# Recognising a polar face of a plant ferredoxin domain

A surface rich in charged groups and exposed backbone is already well served by water. A binder must replace the hydrogen bonds it displaces while making use of scattered nonpolar patches. An antibody Fv faced this problem on the 2Fe-2S ferredoxin-type domain of mitochondrial adrenodoxin-like protein 2 from Arabidopsis thaliana.

Target: INVTFVDKDGEEIHIKVPVGMNILEAAHENDIELEGACEGSLACSTCHVIVMDTKYYNKLEEPTDEENDMLDLAFGLTATSRLGCQVIAKPELDGVRLAIPSAT

Starting design: VH: EVQLVQSGAEVKKPGSSVKVSCKASGYTFRDAGISWVRQAPGQGLEWMGVIILQINKINYAQKFQGRVTITADESTSTAYMELSSLRSEDTAVYYCARVPLSNTSLPDYWGQGTLVTVSS VL: NFMLTQPHSVSESPGKTVTISCTRSSGSIDSYSVQWYQQRPGSAPTTVIYEDDKRPSGVPDRFSGSIDSSSNSASLTISGLKTEDEADYYCQSFDNDSSSVVFGGGTKLTVL

The two are predicted to dock like this:
Amino acid sequence: INVTFVDKDGEEIHIKVPVGMNILEAAHENDIELEGACEGSLACSTCHVIVMDTKYYNKLEEPTDEENDMLDLAFGLTATSRLGCQVIAKPELDGVRLAIPSAT
Amino acid sequence: EVQLVQSGAEVKKPGSSVKVSCKASGYTFRDAGISWVRQAPGQGLEWMGVIILQINKINYAQKFQGRVTITADESTSTAYMELSSLRSEDTAVYYCARVPLSNTSLPDYWGQGTLVTVSS
Amino acid sequence: NFMLTQPHSVSESPGKTVTISCTRSSGSIDSYSVQWYQQRPGSAPTTVIYEDDKRPSGVPDRFSGSIDSSSNSASLTISGLKTEDEADYYCQSFDNDSSSVVFGGGTKLTVL
Repeated sequence: INVTFVDKDGEEIHIKVPVGMNILEAAHENDIELEGACEGSLACSTCHVIVMDTKYYNKLEEPTDEENDMLDLAFGLTATSRLGCQVIAKPELDGVRLAIPSAT
Repeated sequence: EVQLVQSGAEVKKPGSSVKVSCKASGYTFRDAGISWVRQAPGQGLEWMGVIILQINKINYAQKFQGRVTITADESTSTAYMELSSLRSEDTAVYYCARVPLSNTSLPDYWGQGTLVTVSS
Repeated sequence: NFMLTQPHSVSESPGKTVTISCTRSSGSIDSYSVQWYQQRPGSAPTTVIYEDDKRPSGVPDRFSGSIDSSSNSASLTISGLKTEDEADYYCQSFDNDSSSVVFGGGTKLTVL
């Protein structure tokens, strides 16, 4: 699927992500600076991303209580914030835009 | 209450520049972006660009690339749009509008507009 | 890089229903949210529909939005027309390829 990242410097990076890969893994494979201090274990909130359109946000599965607990520790939360390690590429997300908060 | 208050009307000569201000209040300035849209007399809405400080994004419509500069001053909660090399066809009402970070394609609150007249 | 095409004008009598179309020229209308704006002469635009079919607080429920994937279009429907509804109406979406907001050309609604 096609994914657009807005990195910490405000630059748009367009990548293709295989279905089934999480967004943190996709960012790292494409040399995009997205922190993942706990490597997707839900022990931290460093892979915080903002889904830039509610239409795409509403296609994601609802975050688990564990994800919500970690998100509450992130700075700069928005109504469409998720942890990148919990966002899994699927066909309906083709064209999704994700911003990396500059203060994380 | 969210408010966007723009600077007053201006009359400019061809070849000069104009800088329109947009002072925001009623929310934390960094938490949303400011988009700029213009409307020539009797014409439709035309998007010019956006600034979003929280993600360090500044983006311009291709038509205005090279002539428009959008900036913001977080300490005064004010965004600016500067358009250079003015021509008579740049006569328009210029609007600022807030865009939420959760949906950056959605201008949700609009300023009152600033008439810029370019005439010799 | 796509265009949103609206009829130039529509007219209808008070109490009746009007529908304003907004057709996307390339790519899918479903890709990004569609907004609708009302603009009265001398005033800034105001949002009457956002996220395809949602109304902001204070917008009467006689305003509704819809998406028709088969015709690649969005529609604004105004029922129970009032003379105060006479205005220009713009649809708006987003072009991911150019990272740009796209407005339709606008529709003048006349209430006769």

All structures and binding effects here came from computation, not measurement. Numbering is sequential along each chain; binder residues are marked VH or VL, and unmarked residues belong to the target.

Initially, CDR-H2 reached K8, E12, G76 and A99, while CDR-H3 lay against M52, T78 and T80. The VL loops covered D53 to Y56, R97 and E12. Each step modified the incumbent, the best design so far.

## Step 1: VH Q54N + VL S31D + VL S99N

VH Q54 hydrogen-bonded to the G76 and S102 backbones, the VL S31 backbone to Y56, and VL S99 to E12. Prediction placed the variant far below the incumbent. No reliable pose emerged, leaving the cause unresolved.

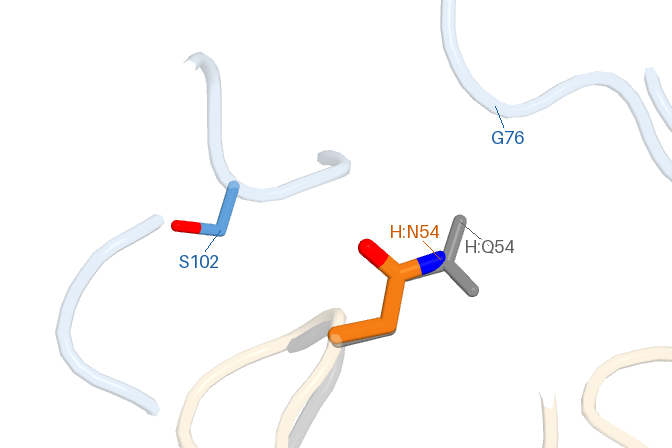
VH Q54N beside G76 and S102, with the old side chain gray, the new one orange and target residues blue. These views use one predicted model apiece and draw its polar contacts as dashes; the description keeps to bonds found in a majority of the models.

## Step 2: VH L101V + VH S102M + VL S99Y

VH L101 rested against T78 and VH S102 against T80, while VL S99 bonded to E12. Predicted affinity was compromised. Without a trustworthy pose, the effect of shortening one side chain could not be separated from that of enlarging two.

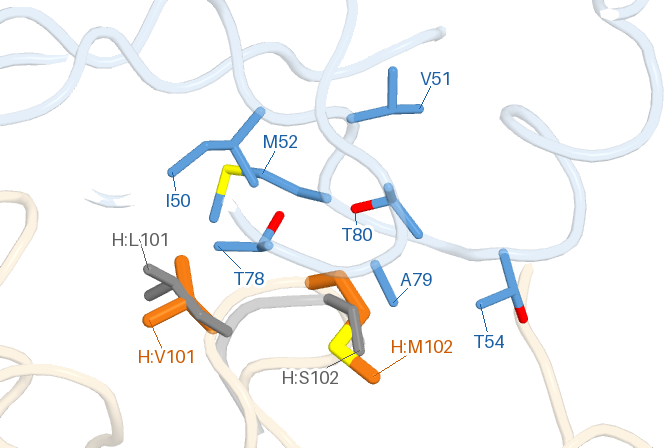
VH L101V + VH S102M near M52, T78 and T80.

## Step 3: VH I55L + VH N103D + VL F94Y

The original residues touched A99, D53 and R97, respectively. The combination was predicted to be neutral, and the incumbent stayed. Leucine kept A99 and added a backbone bond to G10, and tyrosine hydrogen-bonded to R97. However, aspartate brought like charge near D53 and VH Q54 lost its bonds, so gains and losses may have cancelled.

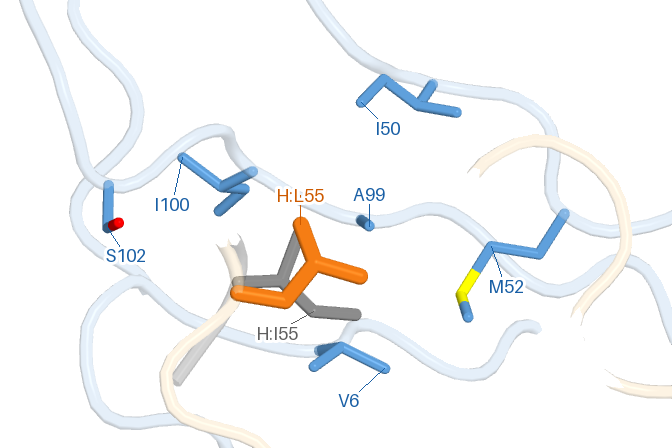
VH I55L among V6, I50 and A99.

## Step 4: VH K57Y + VH P107L + VL S98T

VH K57 formed a salt bridge with E12 but sat near the positive R97; the other two had no steady contact. For modelled binding, the mutations were beneficial, and the variant became the incumbent. Tyrosine lay against V6 and E12 and hydrogen-bonded to the latter, while CDR-L3 gained bonds to G95 and R97. Engaging E12 without repelling R97 plausibly helped, although the other mutations, still without steady contacts, may have contributed.

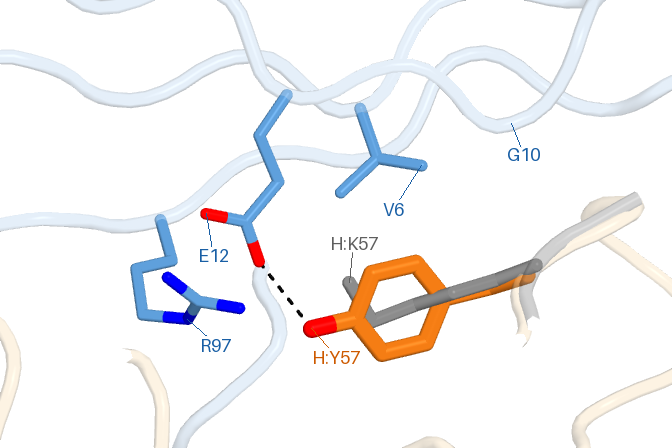
VH K57Y beside V6, E12 and R97.

## Step 5: VH N103D + VH T104S + VL Y32H

VH N103 grazed M52 to T54, VH T104 held M52, and VL Y32 touched D53, Y56, G95 and R97. The variant was computed to be level with the incumbent, which remained. Serine and histidine both hydrogen-bonded to D53, perhaps offsetting aspartate's repulsion of it and bonds lost elsewhere.

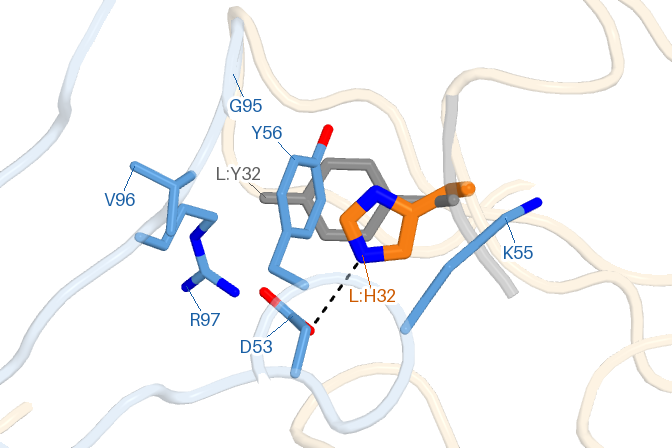
VL Y32H among D53, Y56 and R97.

## Step 6: VH N103F + VL D30E + VL S99Q

VH N103 made only glancing contact, the VL D30 backbone bonded to K55, and VL S99 to E12 and R97. Expected affinity was severely compromised. The pose was too uncertain to show why.

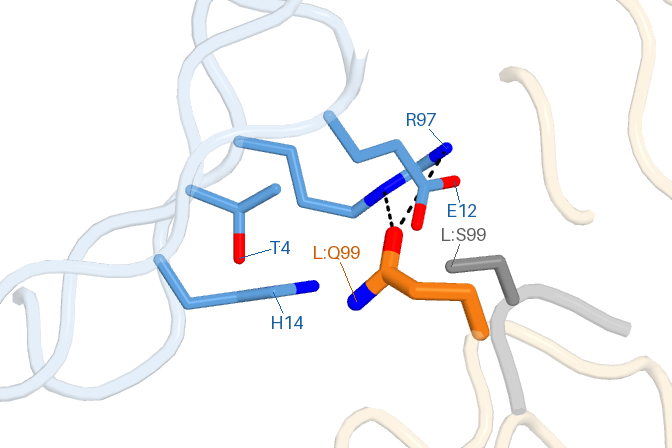
VL S99Q near E12, H14 and R97.

## Step 7: VH R30H + VH N56Q + VH T104F

VH R30 brushed S102, VH N56 bonded to the K8 backbone, and VH T104 held M52. Modelling suggested a neutral change, which was not kept. Histidine made no steady contact, glutamine retained K8, and phenylalanine spread over M52, D53 and R97. The surviving backbone bond to M52 may explain the tolerance.

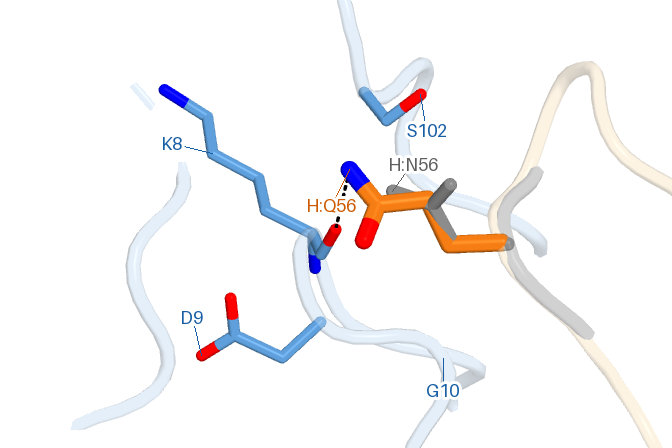
VH N56Q beside K8, D9 and S102.

## Step 8: VH T104S

Threonine leaned on M52 and hydrogen-bonded to its backbone. As far as predicted binding went, the mutation was neutral, and threonine stayed. Serine lost the packing but kept the bonds, suggesting that the methyl group mattered little.

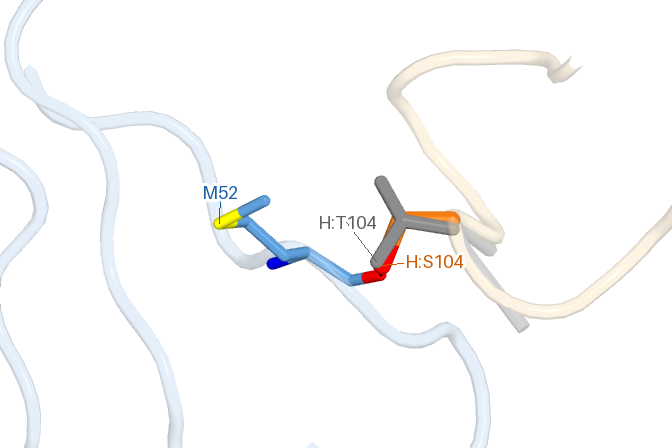
VH T104S beside M52.

## Step 9: VH A32Y + VH Q54M

VH A32 had no steady contact, and VH Q54 bonded to the G76 backbone. Prediction placed the pair above the incumbent, and both were carried forward. Methionine settled against G76 and made a backbone bond with S102. Tyrosine found no steady partner but might have shaped the loops; neither mutation could be credited alone.

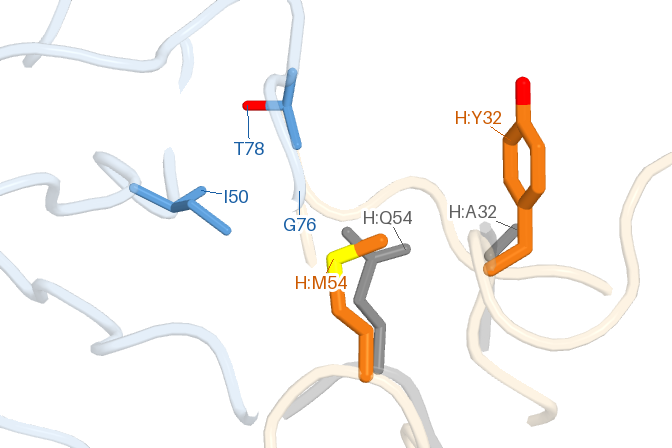
VH A32Y + VH Q54M with I50, G76 and T78.

## Step 10: VH M54H + VL D52Q + VL N96T

VH M54 touched G76, VL D52 formed a salt bridge with K55, and VL N96 bonded to G95 and R97. Computed affinity fell sharply. Histidine still engaged G76, but glutamine scarcely reached K55 and threonine only skimmed G95. Losing the partners of two positive target residues was the likeliest cost.

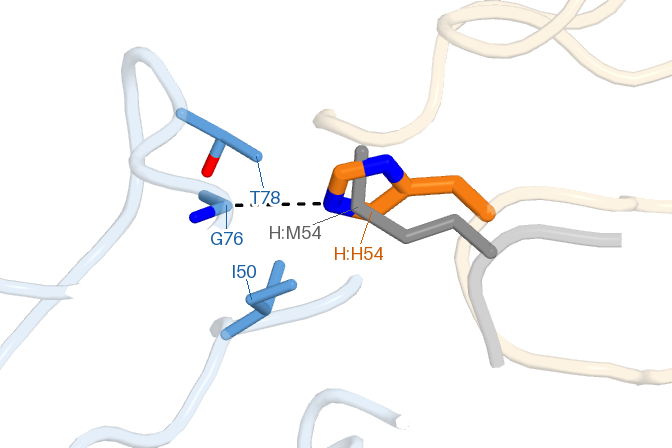
VH M54H near I50, G76 and T78.

## Step 11: VH M54L + VL S31T

VH M54 contacted G76 and S102, while VL S31 grazed K55 and Y56. The pair was expected to be neutral and was not adopted. Leucine kept the S102 backbone bond and threonine's backbone bonded to Y56, possibly balancing lost contacts with G76, T78, G95 and R97.

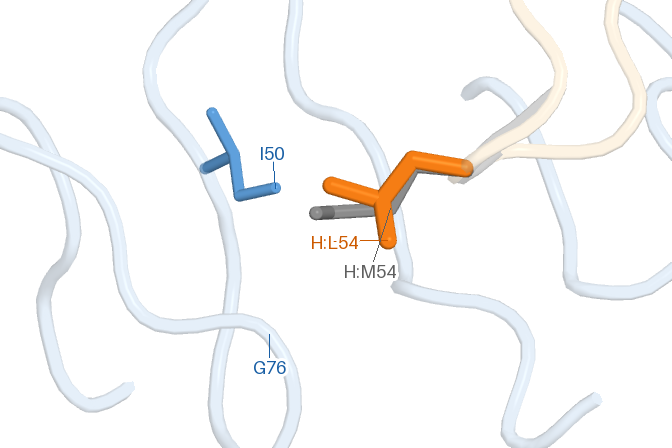
VH M54L beside I50 and G76.

## Step 12: VL F94W

Phenylalanine lay against R97. For predicted binding, the mutation was slightly beneficial, and it entered the incumbent. Tryptophan kept that contact, and VL Y32 regained its own packing against R97. The larger, electron-rich indole probably offered a better face to the arginine cation.

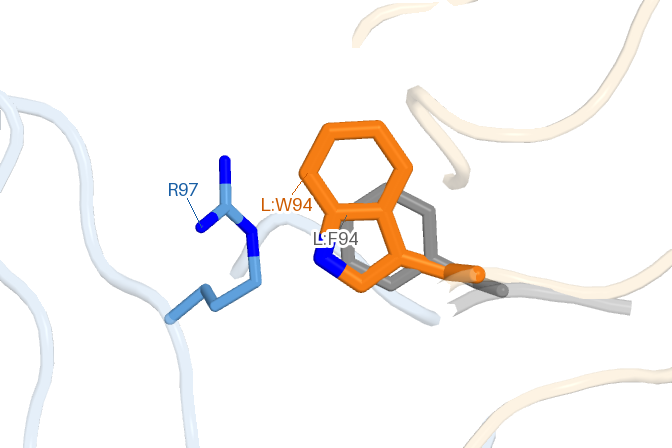
VL F94W beside R97.

## Step 13: VH M54Q + VH L107P + VL W94F

Before these reversions, VH M54 touched G76, VL W94 touched R97, and VH L107 had no steady contact. The model placed the variant below the incumbent. Glutamine lost G76, phenylalanine still met R97, and proline stayed out of contact. The smaller ring likely cost something, and proline may have altered CDR-H3.

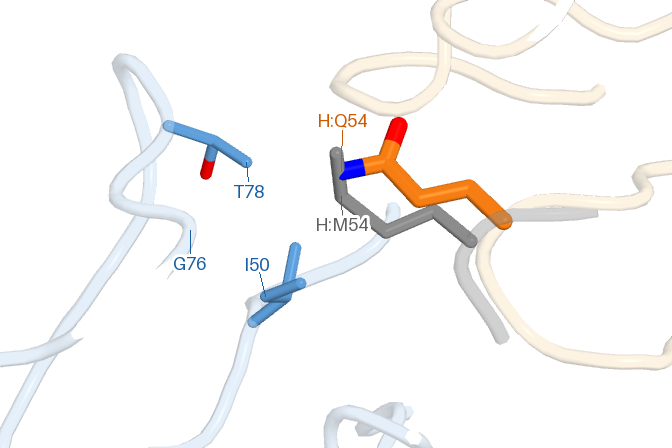
VH M54Q near I50, G76 and T78.

## Step 14: VH M54Y + VH L101T

VH M54 rested on G76, and VH L101 on I50 and T78. Predicted affinity was compromised. Tyrosine now covered I50 and T78, while threonine hardly reached the target. The ring seemingly could not make up for leucine's nonpolar packing, though neither mutation was isolated.

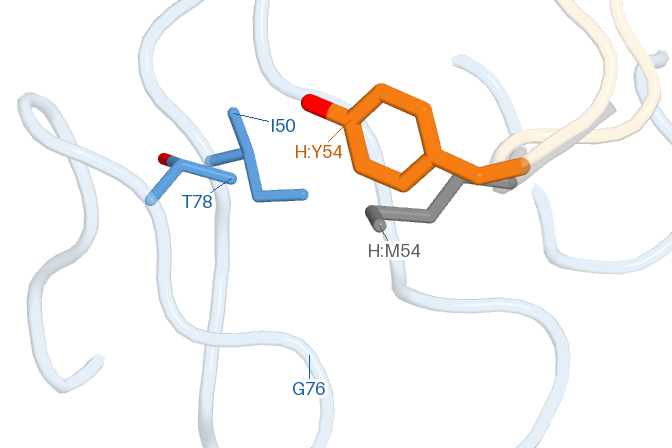
VH M54Y near I50, G76 and T78.

## Step 15: VL W94Y

Tryptophan lay against R97. Relative to the incumbent, the mutation was predicted to be detrimental. Tyrosine retained the contact and added a hydrogen bond, but CDR-L1 lost contacts with D53, Y56 and R97. Since phenylalanine also trailed tryptophan, ring area appeared more valuable than an extra bond.

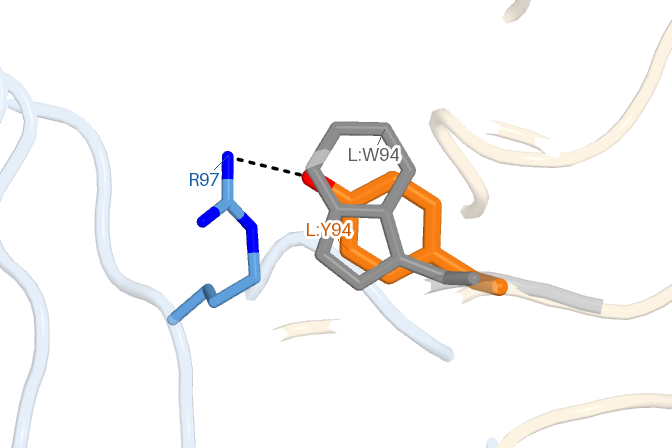
VL W94Y beside R97.

## Step 16: VH M54Q

Methionine touched G76 and made a backbone bond with S102. For modelled binding, this lone reversion was neutral, and methionine stayed. Glutamine hydrogen-bonded to G76 and retained S102. This suggested that step 9's gain owed something to VH A32Y, and step 13's loss to the other reversions.

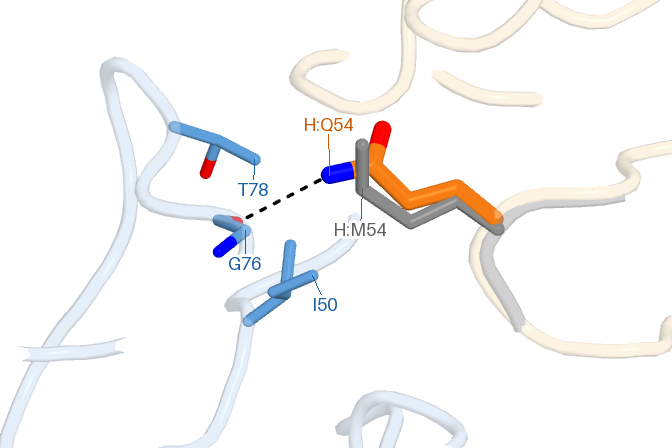
VH M54Q with I50, G76 and T78.

## Step 17: VH I55V + VL S99H

VH I55 sat against A99, and VL S99 bonded to E12. Prediction put the pair far below the incumbent. Valine still touched A99 and histidine still bonded to E12; despite losses elsewhere at D9 and D53, the contacts did not explain so large a drop.

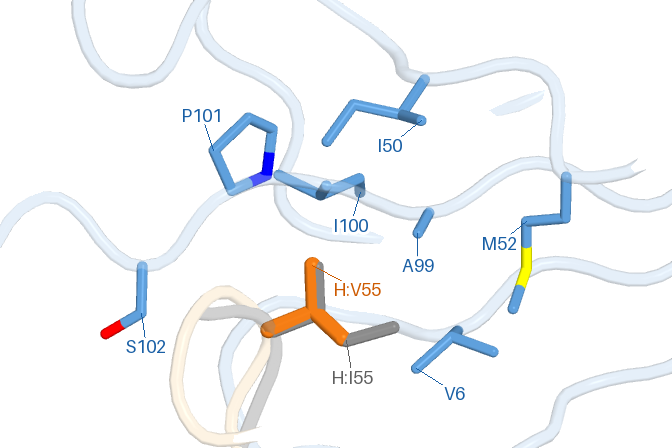
VH I55V among V6, I50 and A99.

## Step 18: VH M54L

Methionine contacted G76 and S102. Expected affinity was essentially unaltered, and the incumbent stood. Leucine gave up G76 but, like glutamine, preserved the S102 backbone bond, so methionine's particular packing seemed dispensable.

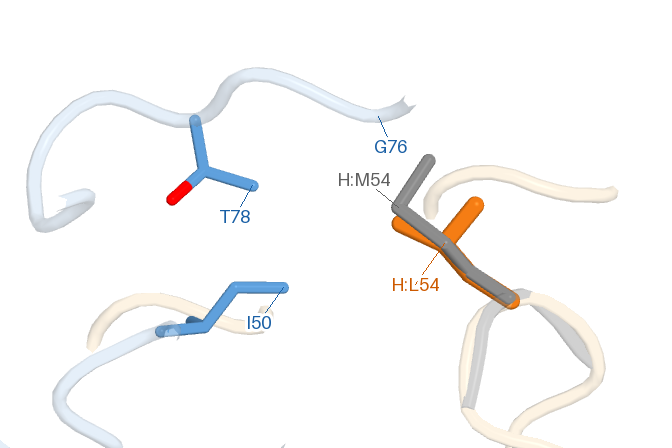
VH M54L with I50 and G76.

## What the target wants from a binder

The best design arose in step 12 and carried VH A32Y + VH Q54M + VH K57Y + VH P107L + VL F94W + VL S98T. It was predicted to bind far better than the start, with moderate confidence in its modelled interface.

Final design: VH: EVQLVQSGAEVKKPGSSVKVSCKASGYTFRDYGISWVRQAPGQGLEWMGVIILMINYINYAQKFQGRVTITADESTSTAYMELSSLRSEDTAVYYCARVPLSNTSLLDYWGQGTLVTVSS VL: NFMLTQPHSVSESPGKTVTISCTRSSGSIDSYSVQWYQQRPGSAPTTVIYEDDKRPSGVPDRFSGSIDSSSNSASLTISGLKTEDEADYYCQSWDNDTSSVVFGGGTKLTVL

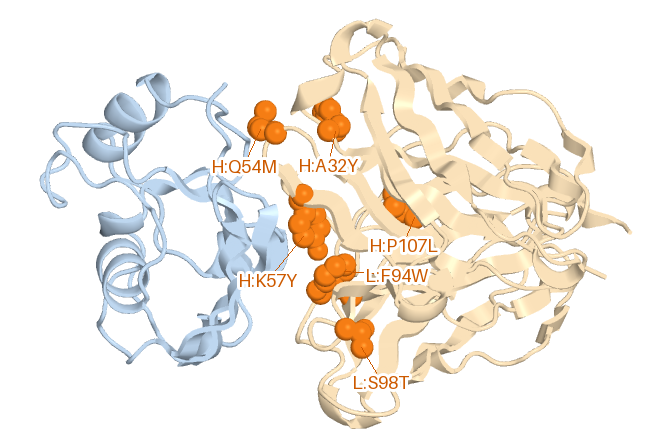
The final complex, with the target pale blue, the binder pale orange and mutated side chains as orange spheres.

The predictions favored aromatic surfaces and polar partners around the target's charges. The clearest preference was for tryptophan at VL 94, against R97, slightly over phenylalanine and plainly over tyrosine. Combined mutations gave less direct support to tyrosine at VH 57 against V6 and E12, aspartate at VL 52 opposite K55, asparagine at VL 96 beside R97, and leucine at VH 101 on I50 and T78. VH Y32 and VH L107 accompanied gains without steady target contact.

Two positions that bonded through their backbone were more forgiving. VH 54 accepted methionine, glutamine or leucine, although asparagine, histidine and tyrosine appeared only in losing combinations. VH 104 accepted threonine, serine or, alongside other mutations, phenylalanine.

The predictions argued against stripping K55 and R97 of their partners and against enlarging VL S99 beside E12: every variant replacing that serine fared worse, though none changed it alone. An added hydrogen bond was not in itself a sign of better predicted binding.